The target is a cupin from Nocardia, with this sequence: MAKRVRPPDALGIDITGRIPGLGTTVVGPDEAEWRPAPGAPERSFEMAPLIGSYLRPEFYACYARWYPGWMSAPHTYEVDRFAVVSSGVWTVGAGAEIDLAQTIPMRAGEFSVRRAGTPHYDGALPEATEPAVFVLFGMGPAVPALADSSDSIYVRL

The starting design is an 84-residue minibinder: GRSREEEDEIEARVEEALIELKKIERDPKLGKDKAARELGDEILRKYSAYADAGDDDEDDEELLEALLEALERFPERIRELRRQ

A model of the two together, with the target as the first chain:
Amino acid sequence: MAKRVRPPDALGIDITGRIPGLGTTVVGPDEAEWRPAPGAPERSFEMAPLIGSYLRPEFYACYARWYPGWMSAPHTYEVDRFAVVSSGVWTVGAGAEIDLAQTIPMRAGEFSVRRAGTPHYDGALPEATEPAVFVLFGMGPAVPALADSSDSIYVRL
Amino acid sequence: GRSREEEDEIEARVEEALIELKKIERDPKLGKDKAARELGDEILRKYSAYADAGDDDEDDEELLEALLEALERFPERIRELRRQ
């Protein structure tokens, strides 16, 4: 009896013609199944699952994107969070309070790790002309813990 | 099987529950960090069991029912955790 293929693992996109073969899958951002992240306002933060689930104790990978003017509130994870930027400018900060003057703009090909237990925040500045798109991966479960009493991780800048 | 939209909704409910439990876990006034973590672990186990089951798995509906029951009872469980 075949095990359930979770929606993130199922990919939902038929791209086998690009690399047909046993277990090889190729997905670009234009083919990915984008959906709003849980609880995310319209056109703020979206994800497109690739492998696994960040909520489970397993390896996961997904595309993620921030639309201009949106950022996460400062938060921590109990696991490391890895990312590589695909396009646009992904803006990352460290600390328990957003300070846009102390952020680092990341561009395509650049890699980031937000180490377990350290407060950080990330997003796309209002001045951006396109979404910040990146591949997010790591070992789950990756559940955010807000660094203060904020009610939402999604901040409109 | 369930539609993509239904799976997305289940996943969102699970994540919202886990985030809320982290708020309780980290609130020093409540003193409920262990209980909040245990409830979060329960929800994660039920979600993982459901997610690992295939559409043709004979246990699929029972696993979904157990997960949904935990999520439906979640507001009451949260109120209990927030009581002094």
């Amino acid at each position: 009896m075949a095990k359930r293929v979770r929606p993130p693992d199922a990919l939902g996109i038929d791209i086998t013609g690009r690399i047909p073969g046993l277990g090889t899958t190729v997905v670009g951002p234009d083919e990915a199944e984008w959906r709003p992240a849980p609880g995310a306002p319209e056109r703020s933060f979206e994800m497109a699952p690739l492998i696994g689930s960040y909520l489970r104790p397993e390896f996961y990978a997904c595309y993620a994107r921030w639309y201009p003017g949106w950022m996460s509130a400062p938060h921590t994870y109990e696991v490391d969070r890895f990312a590589v930027v695909s396009s646009g400018v992904w803006t990352v900060g460290a600390g328990a309070e957003i300070d846009l003057a102390q952020t680092i703009p990341m561009r395509a090909g650049e890699f980031s790790v937000r180490r377990a237990g350290t407060p950080h925040y990330d997003g796309a500045l209002p001045e951006a002309t396109e979404p910040a798109v990146f591949v997010l991966f790591g070992m789950g479960p990756a559940v955010p813990a807000l660094a203060d009493s904020s009610d939402s991780i999604y901040v409109r800048l | 099987g369930r539609s993509r939209e239904e799976e997305d909704e289940i996943e969102a409910r699970v994540e919202e529950a886990l985030i809320e439990l982290k708020k309780i876990e980290r609130d020093p006034k409540l003193g409920k960090d262990k209980a909040a973590r245990e409830l979060g672990d329960e929800i994660l186990r039920k979600y993982s069991a459901y997610a690992d089951a295939g559409d043709d798995d004979e246990d699929d509906e029972e696993l979904l029912e157990a997960l949904l029951e935990a999520l439906e009872r979640f507001p009451e469980r949260i109120r209990e955790l927030r009581r002094q």

The site consists mostly of target loops. The binder's first helix runs from the target's Arg35, past Pro38, Tyr54 and Leu55, to Val143, Pro144 and Ala145, while its second helix meets the target's Arg56, Glu78 and Pro141. Every structure and binding effect we discuss is computed, not measured. Each design swaps residues in the best binder so far, the incumbent, and is compared with it.

## Design 1: Val14 and Asp55

We begin with Val14 to Thr and Asp55 to Val. Val14 grazes the target's Leu55, and Asp55, in a binder loop, forms a salt bridge with the target's Arg4. The pair is predicted to be tolerated, and we keep the starting design. Thr14 makes the same faint contact, and Val55 rests against that arginine, so this salt bridge seems dispensable.

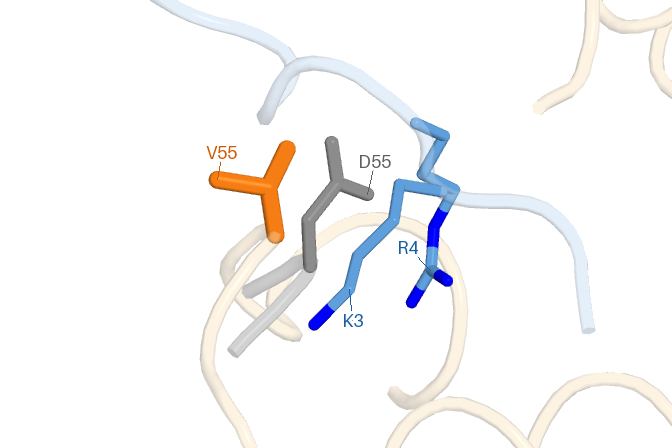
Asp55 to Val beside the target's Lys3 and Arg4, with the old side chain gray, the new one orange and target residues blue. In every panel, a dashed line is a polar contact in that particular model; only those that persist from model to model count as bonds in the text.

## Design 2: Asp52 and Asp60

Next come Asp52 to Val and Asp60 to Glu. These aspartates pair with the target's Arg56 and Arg4, respectively. Predicted binding is weaker, so neither swap stays. The model finds no reliable pose, leaving us unable to say which change is responsible.

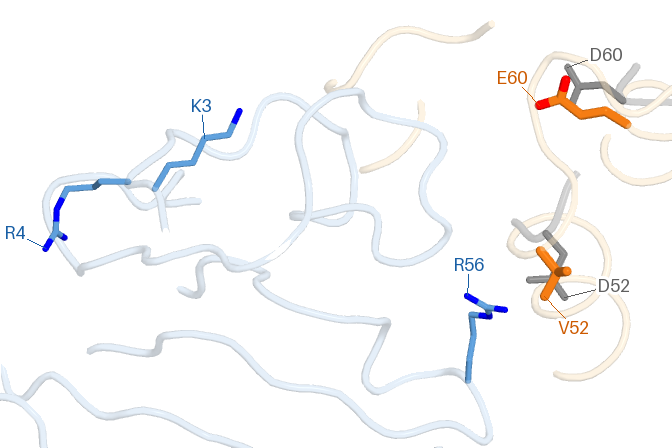
Asp52 to Val and Asp60 to Glu, with the target's Lys3, Arg4 and Arg56.

## Design 3: Glu11

Now take Glu11 to Arg. The glutamate bridges the target's Arg6 and Arg35 and hydrogen-bonds to its Ser53. This swap is predicted to be damaging, and we drop it. No dependable pose emerges, but a positive charge between two target arginines would plausibly turn attraction into repulsion.

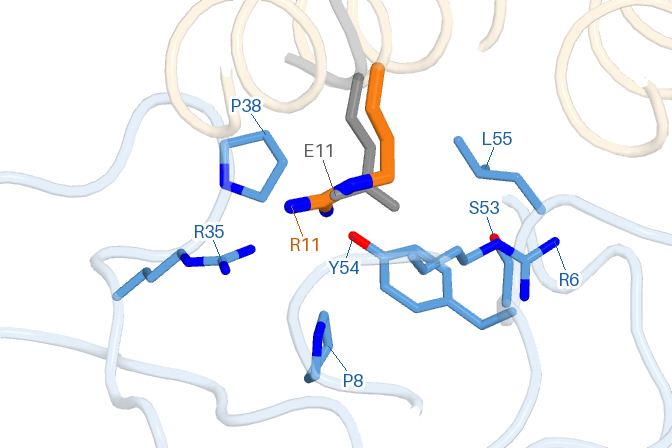
Glu11 to Arg among target residues including Arg6, Arg35 and Ser53.

## Design 4: Glu16 and Asp55

Here we have Glu16 to Gln and Asp55 to Arg. Glu16 only brushes the target's Gly39, while Asp55 pairs with the target's Arg4. Predicted binding is essentially unchanged, and the incumbent stays. The binder shifts, and Gln16 has no lasting contact. Arg55 finds a salt bridge with the target's Glu58 but also sits near its Arg56, so attraction and repulsion may cancel.

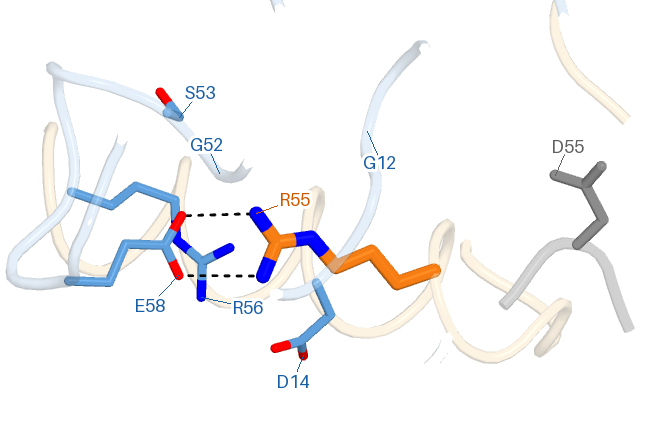
Asp55 to Arg near the target's Arg56 and Glu58, with the old binder laid onto the new pose.

## Design 5: Asp8 and Glu11

This design combines Asp8 to Pro with Glu11 to Gln. Both acids pair with the target's Arg35, and Glu11 also reaches its Arg6 and Ser53. The modelled interface deteriorates, and both swaps are discarded. The binder's placement becomes uncertain. Two negative charges are gone and proline tends to disrupt helices, so either could explain it.

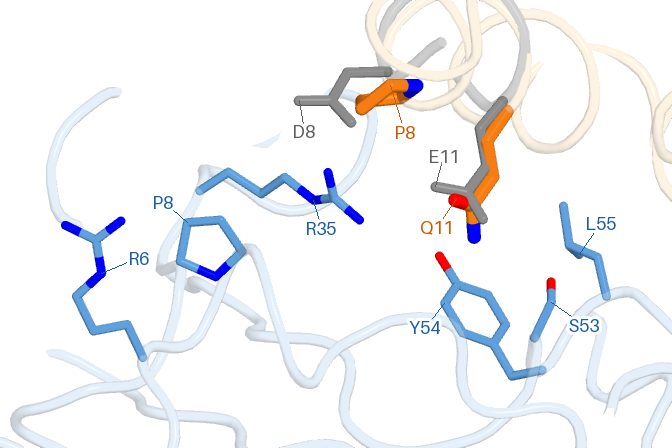
Asp8 to Pro and Glu11 to Gln, with target residues including Arg6, Arg35 and Ser53.

## Design 6: Glu7 and Glu16

Consider Glu7 to Val with Glu16 to Ser. Glu7 makes a salt bridge to the target's Arg4, and Glu16 skims its Gly39. Predicted binding holds about level, so the incumbent remains. In a shifted pose, Val7 lies against the target's Leu11, while Ser16 makes no steady contact. The new hydrophobic contact may offset the lost charge pair.

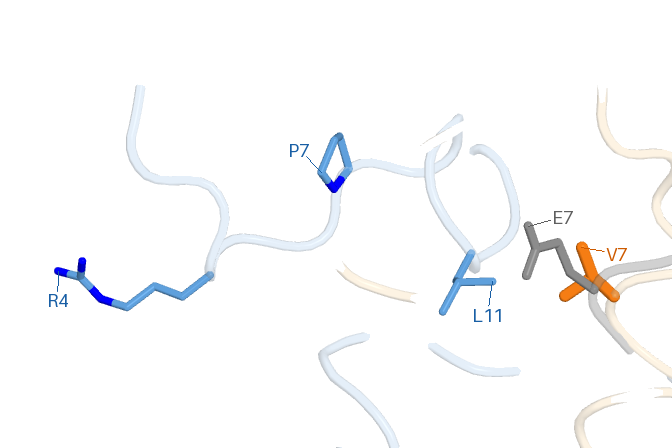
Glu7 to Val, with the target's Arg4, Pro7 and Leu11.

## Design 7: Glu15

We turn to Glu15 to Phe. This first-helix glutamate lies against the target's Pro38, Tyr54 and Leu55 and hydrogen-bonds to the tyrosine. Predicted binding is stronger, and we have a new incumbent.

The pose adjusts, and Phe15 contacts the target's Pro38, Tyr54 and Pro144, while the binder's Glu11 takes up a hydrogen bond to that tyrosine. An aromatic ring probably suits these nonpolar rings better than a carboxylate, which is costly to pull out of water.

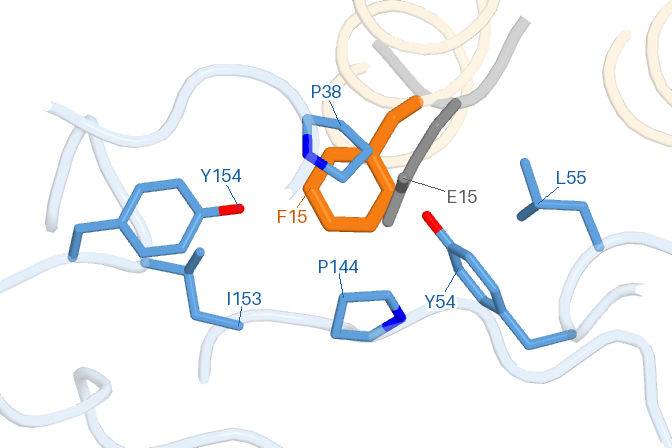
Glu15 to Phe among target residues including Pro38, Tyr54, Leu55 and Pro144.

## Design 8: Asp8 and Glu16

With Phe15 in place, we try Asp8 to Tyr and Glu16 to Leu. Asp8 pairs with the target's Arg35, and Glu16 still hardly reaches its Gly39. The modelled interface improves, and both swaps carry forward.

The binder moves again. Tyr8 spreads across the target's Leu11, Glu33, Arg35 and Pro49, and Leu16 covers its Pro38 and Gly39. The binder's Val14 and Phe15 also settle against the target's Leu55. Broader packing likely outweighs the lost salt bridge, though we cannot divide the credit between the swaps.

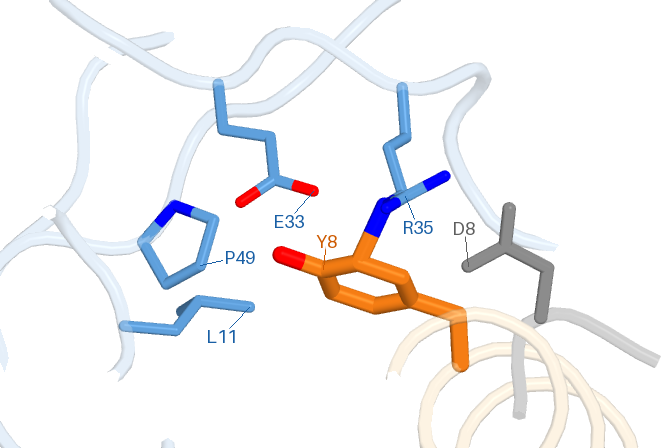
Asp8 to Tyr, with the target's Leu11, Glu33, Arg35 and Pro49.

## Design 9: Lys22

Our next swap is Lys22 to Arg. The lysine pairs with the target's Glu78 and lies along its Val143 and Ala145. The change is predicted to be neutral, and we retain lysine. Arg22 keeps both packing contacts without the salt bridge, suggesting that the long stem may matter more than the charge pair.

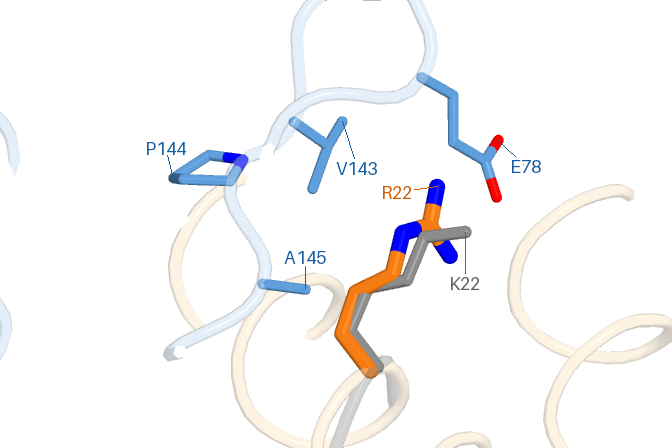
Lys22 to Arg beside the target's Glu78, Val143, Pro144 and Ala145.

## Design 10: Leu44

On the second helix, we try Leu44 to Phe. The leucine rests on the target's Pro141. Predicted binding is weaker, so leucine stays. Phe44 still touches that proline, but the binder's Glu11 loses the target's Tyr54, and the binder's Arg26 trades contacts with target Thr76 and Ala145 for the backbone of target Leu146. The larger ring may disturb how the neighbouring helix sits.

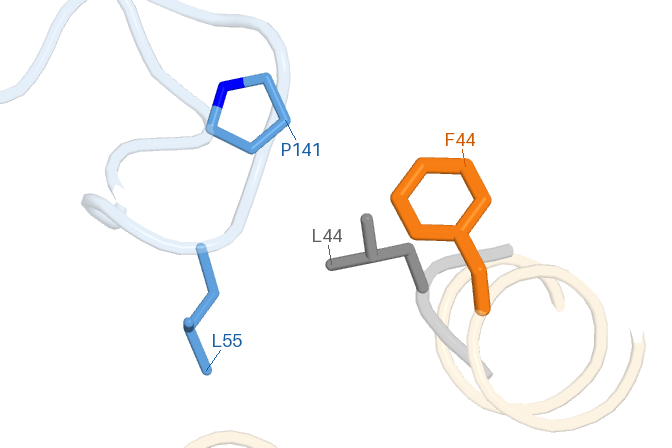
Leu44 to Phe, with the target's Leu55 and Pro141.

## Design 11: Tyr8 and Ser48

Now we pair Tyr8 to Asp with Ser48 to Glu. Tyr8 covers the target's Leu11, Glu33, Arg35 and Pro49, and Ser48 hydrogen-bonds to its Arg56. The modelled interface deteriorates sharply, and the incumbent stands.

Asp8 regains its salt bridge but reaches only the target's Arg35, and Glu48 merely grazes target Arg56 and Pro57. The pose shifts, and the binder's Val14 and Leu16 lose packing. This fits a preference for tyrosine at position 8, although the lost serine hydrogen bond may also matter.

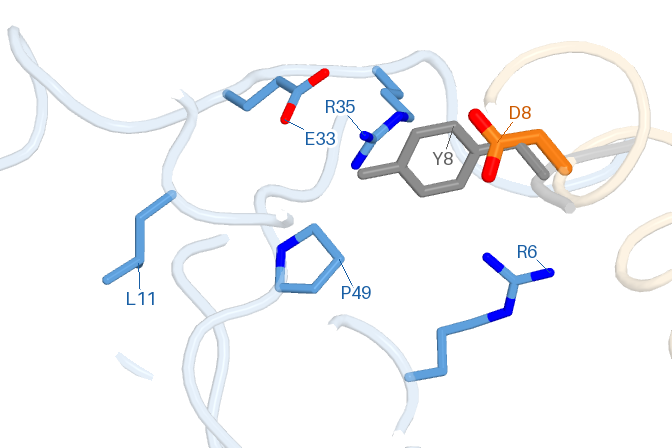
Tyr8 to Asp among the target's Arg6, Leu11, Glu33, Arg35 and Pro49.

## Design 12: Ile19 and Asp52

Here the swaps are Ile19 to Val and Asp52 to Ala. Ile19 sits against the target's Pro144 and Ile153, and Asp52 pairs with its Arg56. Together they are predicted to be advantageous, and this design becomes the incumbent.

Val19 keeps both contacts, while Ala52 just brushes the target's Arg18 and Arg56. The backbone of binder Ser48 gains a hydrogen bond to that same Arg56. Smaller side chains may allow a closer fit, but neither swap is tested alone.

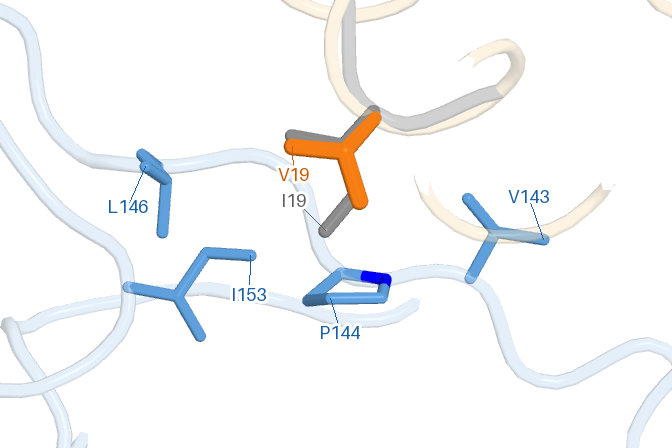
Ile19 to Val, with the target's Val143, Pro144, Leu146 and Ile153.

## Design 13: Ile43 and Asp55

We move to Ile43 to Val and Asp55 to Ala. In the incumbent, neither the second-helix isoleucine nor the loop aspartate touches the target consistently. Predicted binding is much weaker, and we keep neither swap. The new residues make no steady contacts either, so the interface contacts do not explain this result.

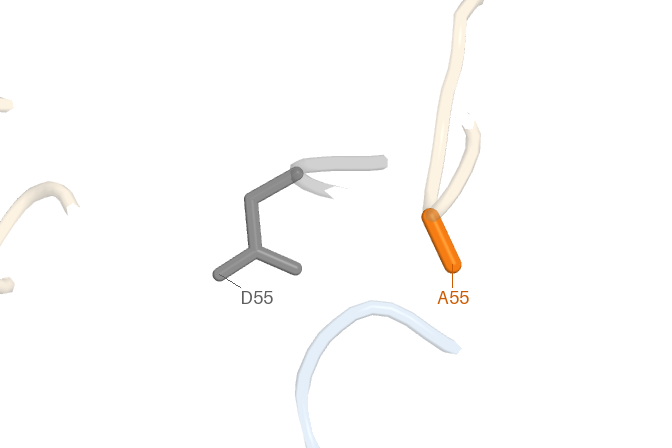
Asp55 to Ala, with the old binder laid onto the new pose and no target residue close enough to draw.

## Design 14: Glu11 and Tyr47

Take Glu11 to Pro together with Tyr47 to Ser. Glu11 now lies against the target's Tyr54, and Tyr47 against its Leu55 and Arg56. The combination is predicted to be severely damaging and is set aside. There is no trustworthy pose to inspect. Proline could distort the first helix, and serine offers little of tyrosine's packing surface.

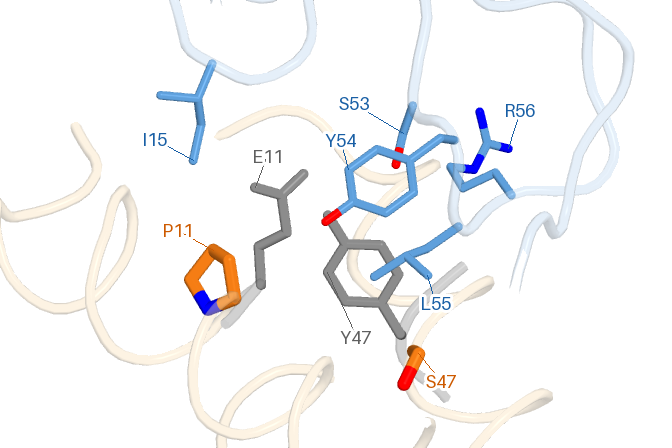
Glu11 to Pro and Tyr47 to Ser near the target's Tyr54, Leu55 and Arg56, with the variant laid onto the earlier design's pose.

## Design 15: Leu18 and Arg26

This design makes Leu18 to Phe and Arg26 to Val. Leu18 touches the target's Val143, while Arg26 lies on its Ala145 and hydrogen-bonds to the backbone of its Leu146. The modelled interface deteriorates, so the incumbent holds.

Phe18 adds the target's Leu55, but Val26 loses steady contact, and the binder's Glu11, Lys22 and Leu44 each lose a packing partner. Valine is probably too short to replace arginine, and the added ring may displace its neighbours.

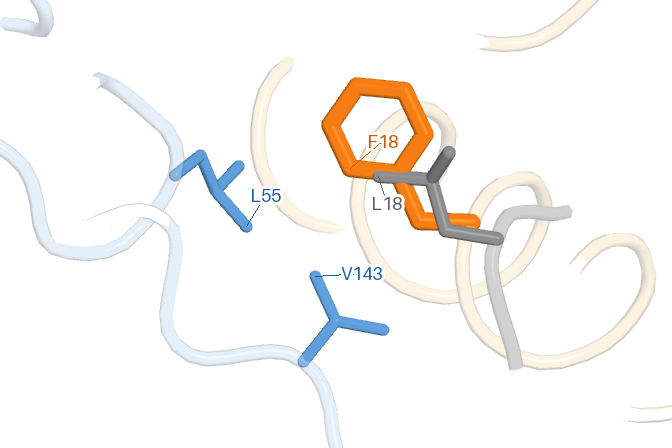
Leu18 to Phe, with the target's Leu55 and Val143.

## Design 16: Tyr8 and Val19

Next are Tyr8 to Arg and Val19 to Ser. In the incumbent, Tyr8 contacts the target's Ile15 and Arg35, and Val19 its Pro144 and Ile153. Predicted binding is far weaker, and both swaps are dropped. Arg8 puts a positive charge against the target's Arg35, while Ser19 no longer holds either nonpolar partner. Repulsion and lost packing could both contribute.

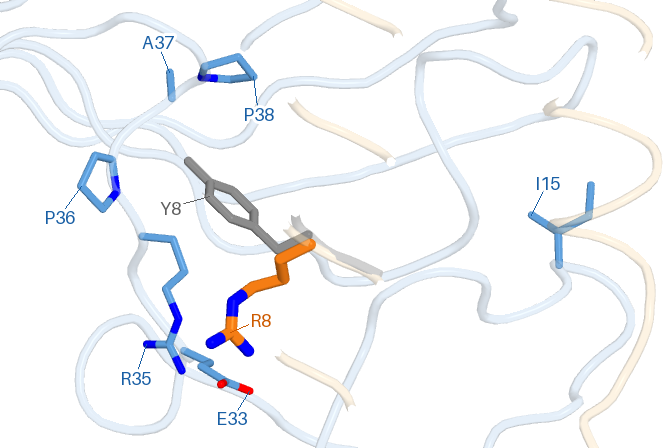
Tyr8 to Arg among target residues including Ile15, Glu33 and Arg35.

## Design 17: Leu44

Now consider Leu44 to Tyr, at the position resting on the target's Pro141. The modelled interface deteriorates markedly, and leucine remains. Tyr44 leaves the proline and hydrogen-bonds to the backbone of target Leu55. The binder's Glu11 trades target Tyr54 for a salt bridge with target Arg56, while binder Arg37 loses its salt bridge and Ser48 its backbone hydrogen bond. As with phenylalanine, an aromatic ring seems too bulky here.

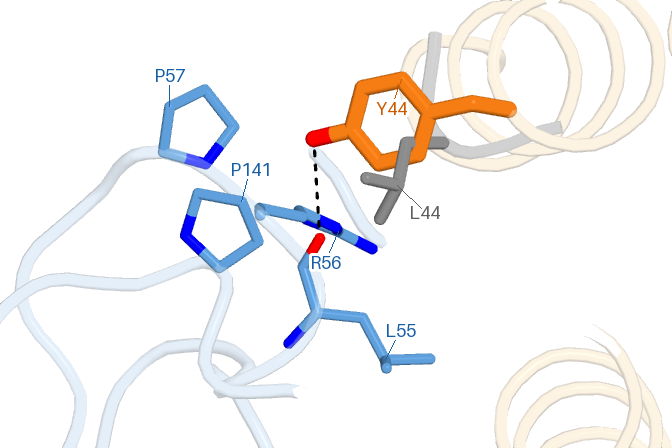
Leu44 to Tyr, with the target's Leu55, Arg56, Pro57 and Pro141.

## What this target wants

The overall best is design 12: GRSREEEYEIEARVFLALVELKKIERDPKLGKDKAARELGDEILRKYSAYAAAGDDDEDDEELLEALLEALERFPERIRELRRQ

It carries Asp8 to Tyr, Glu15 to Phe, Glu16 to Leu, Ile19 to Val and Asp52 to Ala. Its predicted binding is far stronger than the starting design's, and the interface is modelled with confidence.

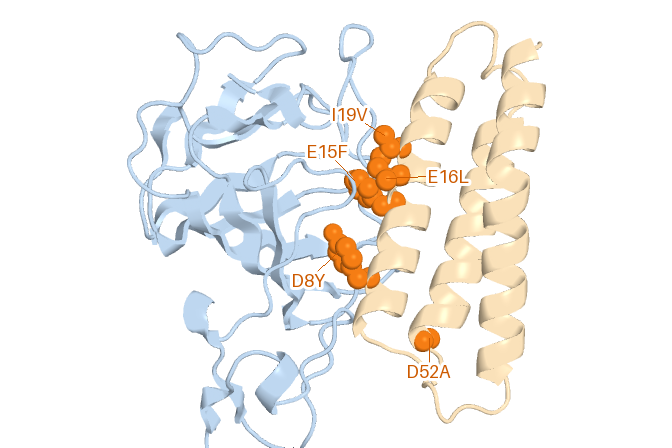
The whole final complex, with the target pale blue, the binder pale orange and side chains that differ from the start as orange spheres.

The predictions favor a largely nonpolar face on the binder's first helix. The clearest case is an aromatic ring at position 15, amid the target's Pro38, Tyr54, Leu55, Pro144 and Ile153. Paired swaps also support tyrosine at 8 against target Ile15 and Arg35, leucine at 16 over target Pro38 and Gly39, and a compact hydrophobic residue at 19 beside target Pro144.

Around that core, the models favor keeping the binder's Glu11 and Leu18, with long, basic side chains at 22 and 26 along the target's Val143 to Leu146. On the second helix, they favor leucine at 44 against target Pro141 and, less certainly, Tyr47, Ser48 and a small Ala52 around target Arg56.

They argue against aromatic rings at binder position 44 and positive charge facing the target's Arg35. With only paired swaps as evidence, they also discourage proline in the first helix and a small polar residue at 19. Several salt bridges appear expendable, so the predictions favor well-fitted packing over simply adding charge pairs.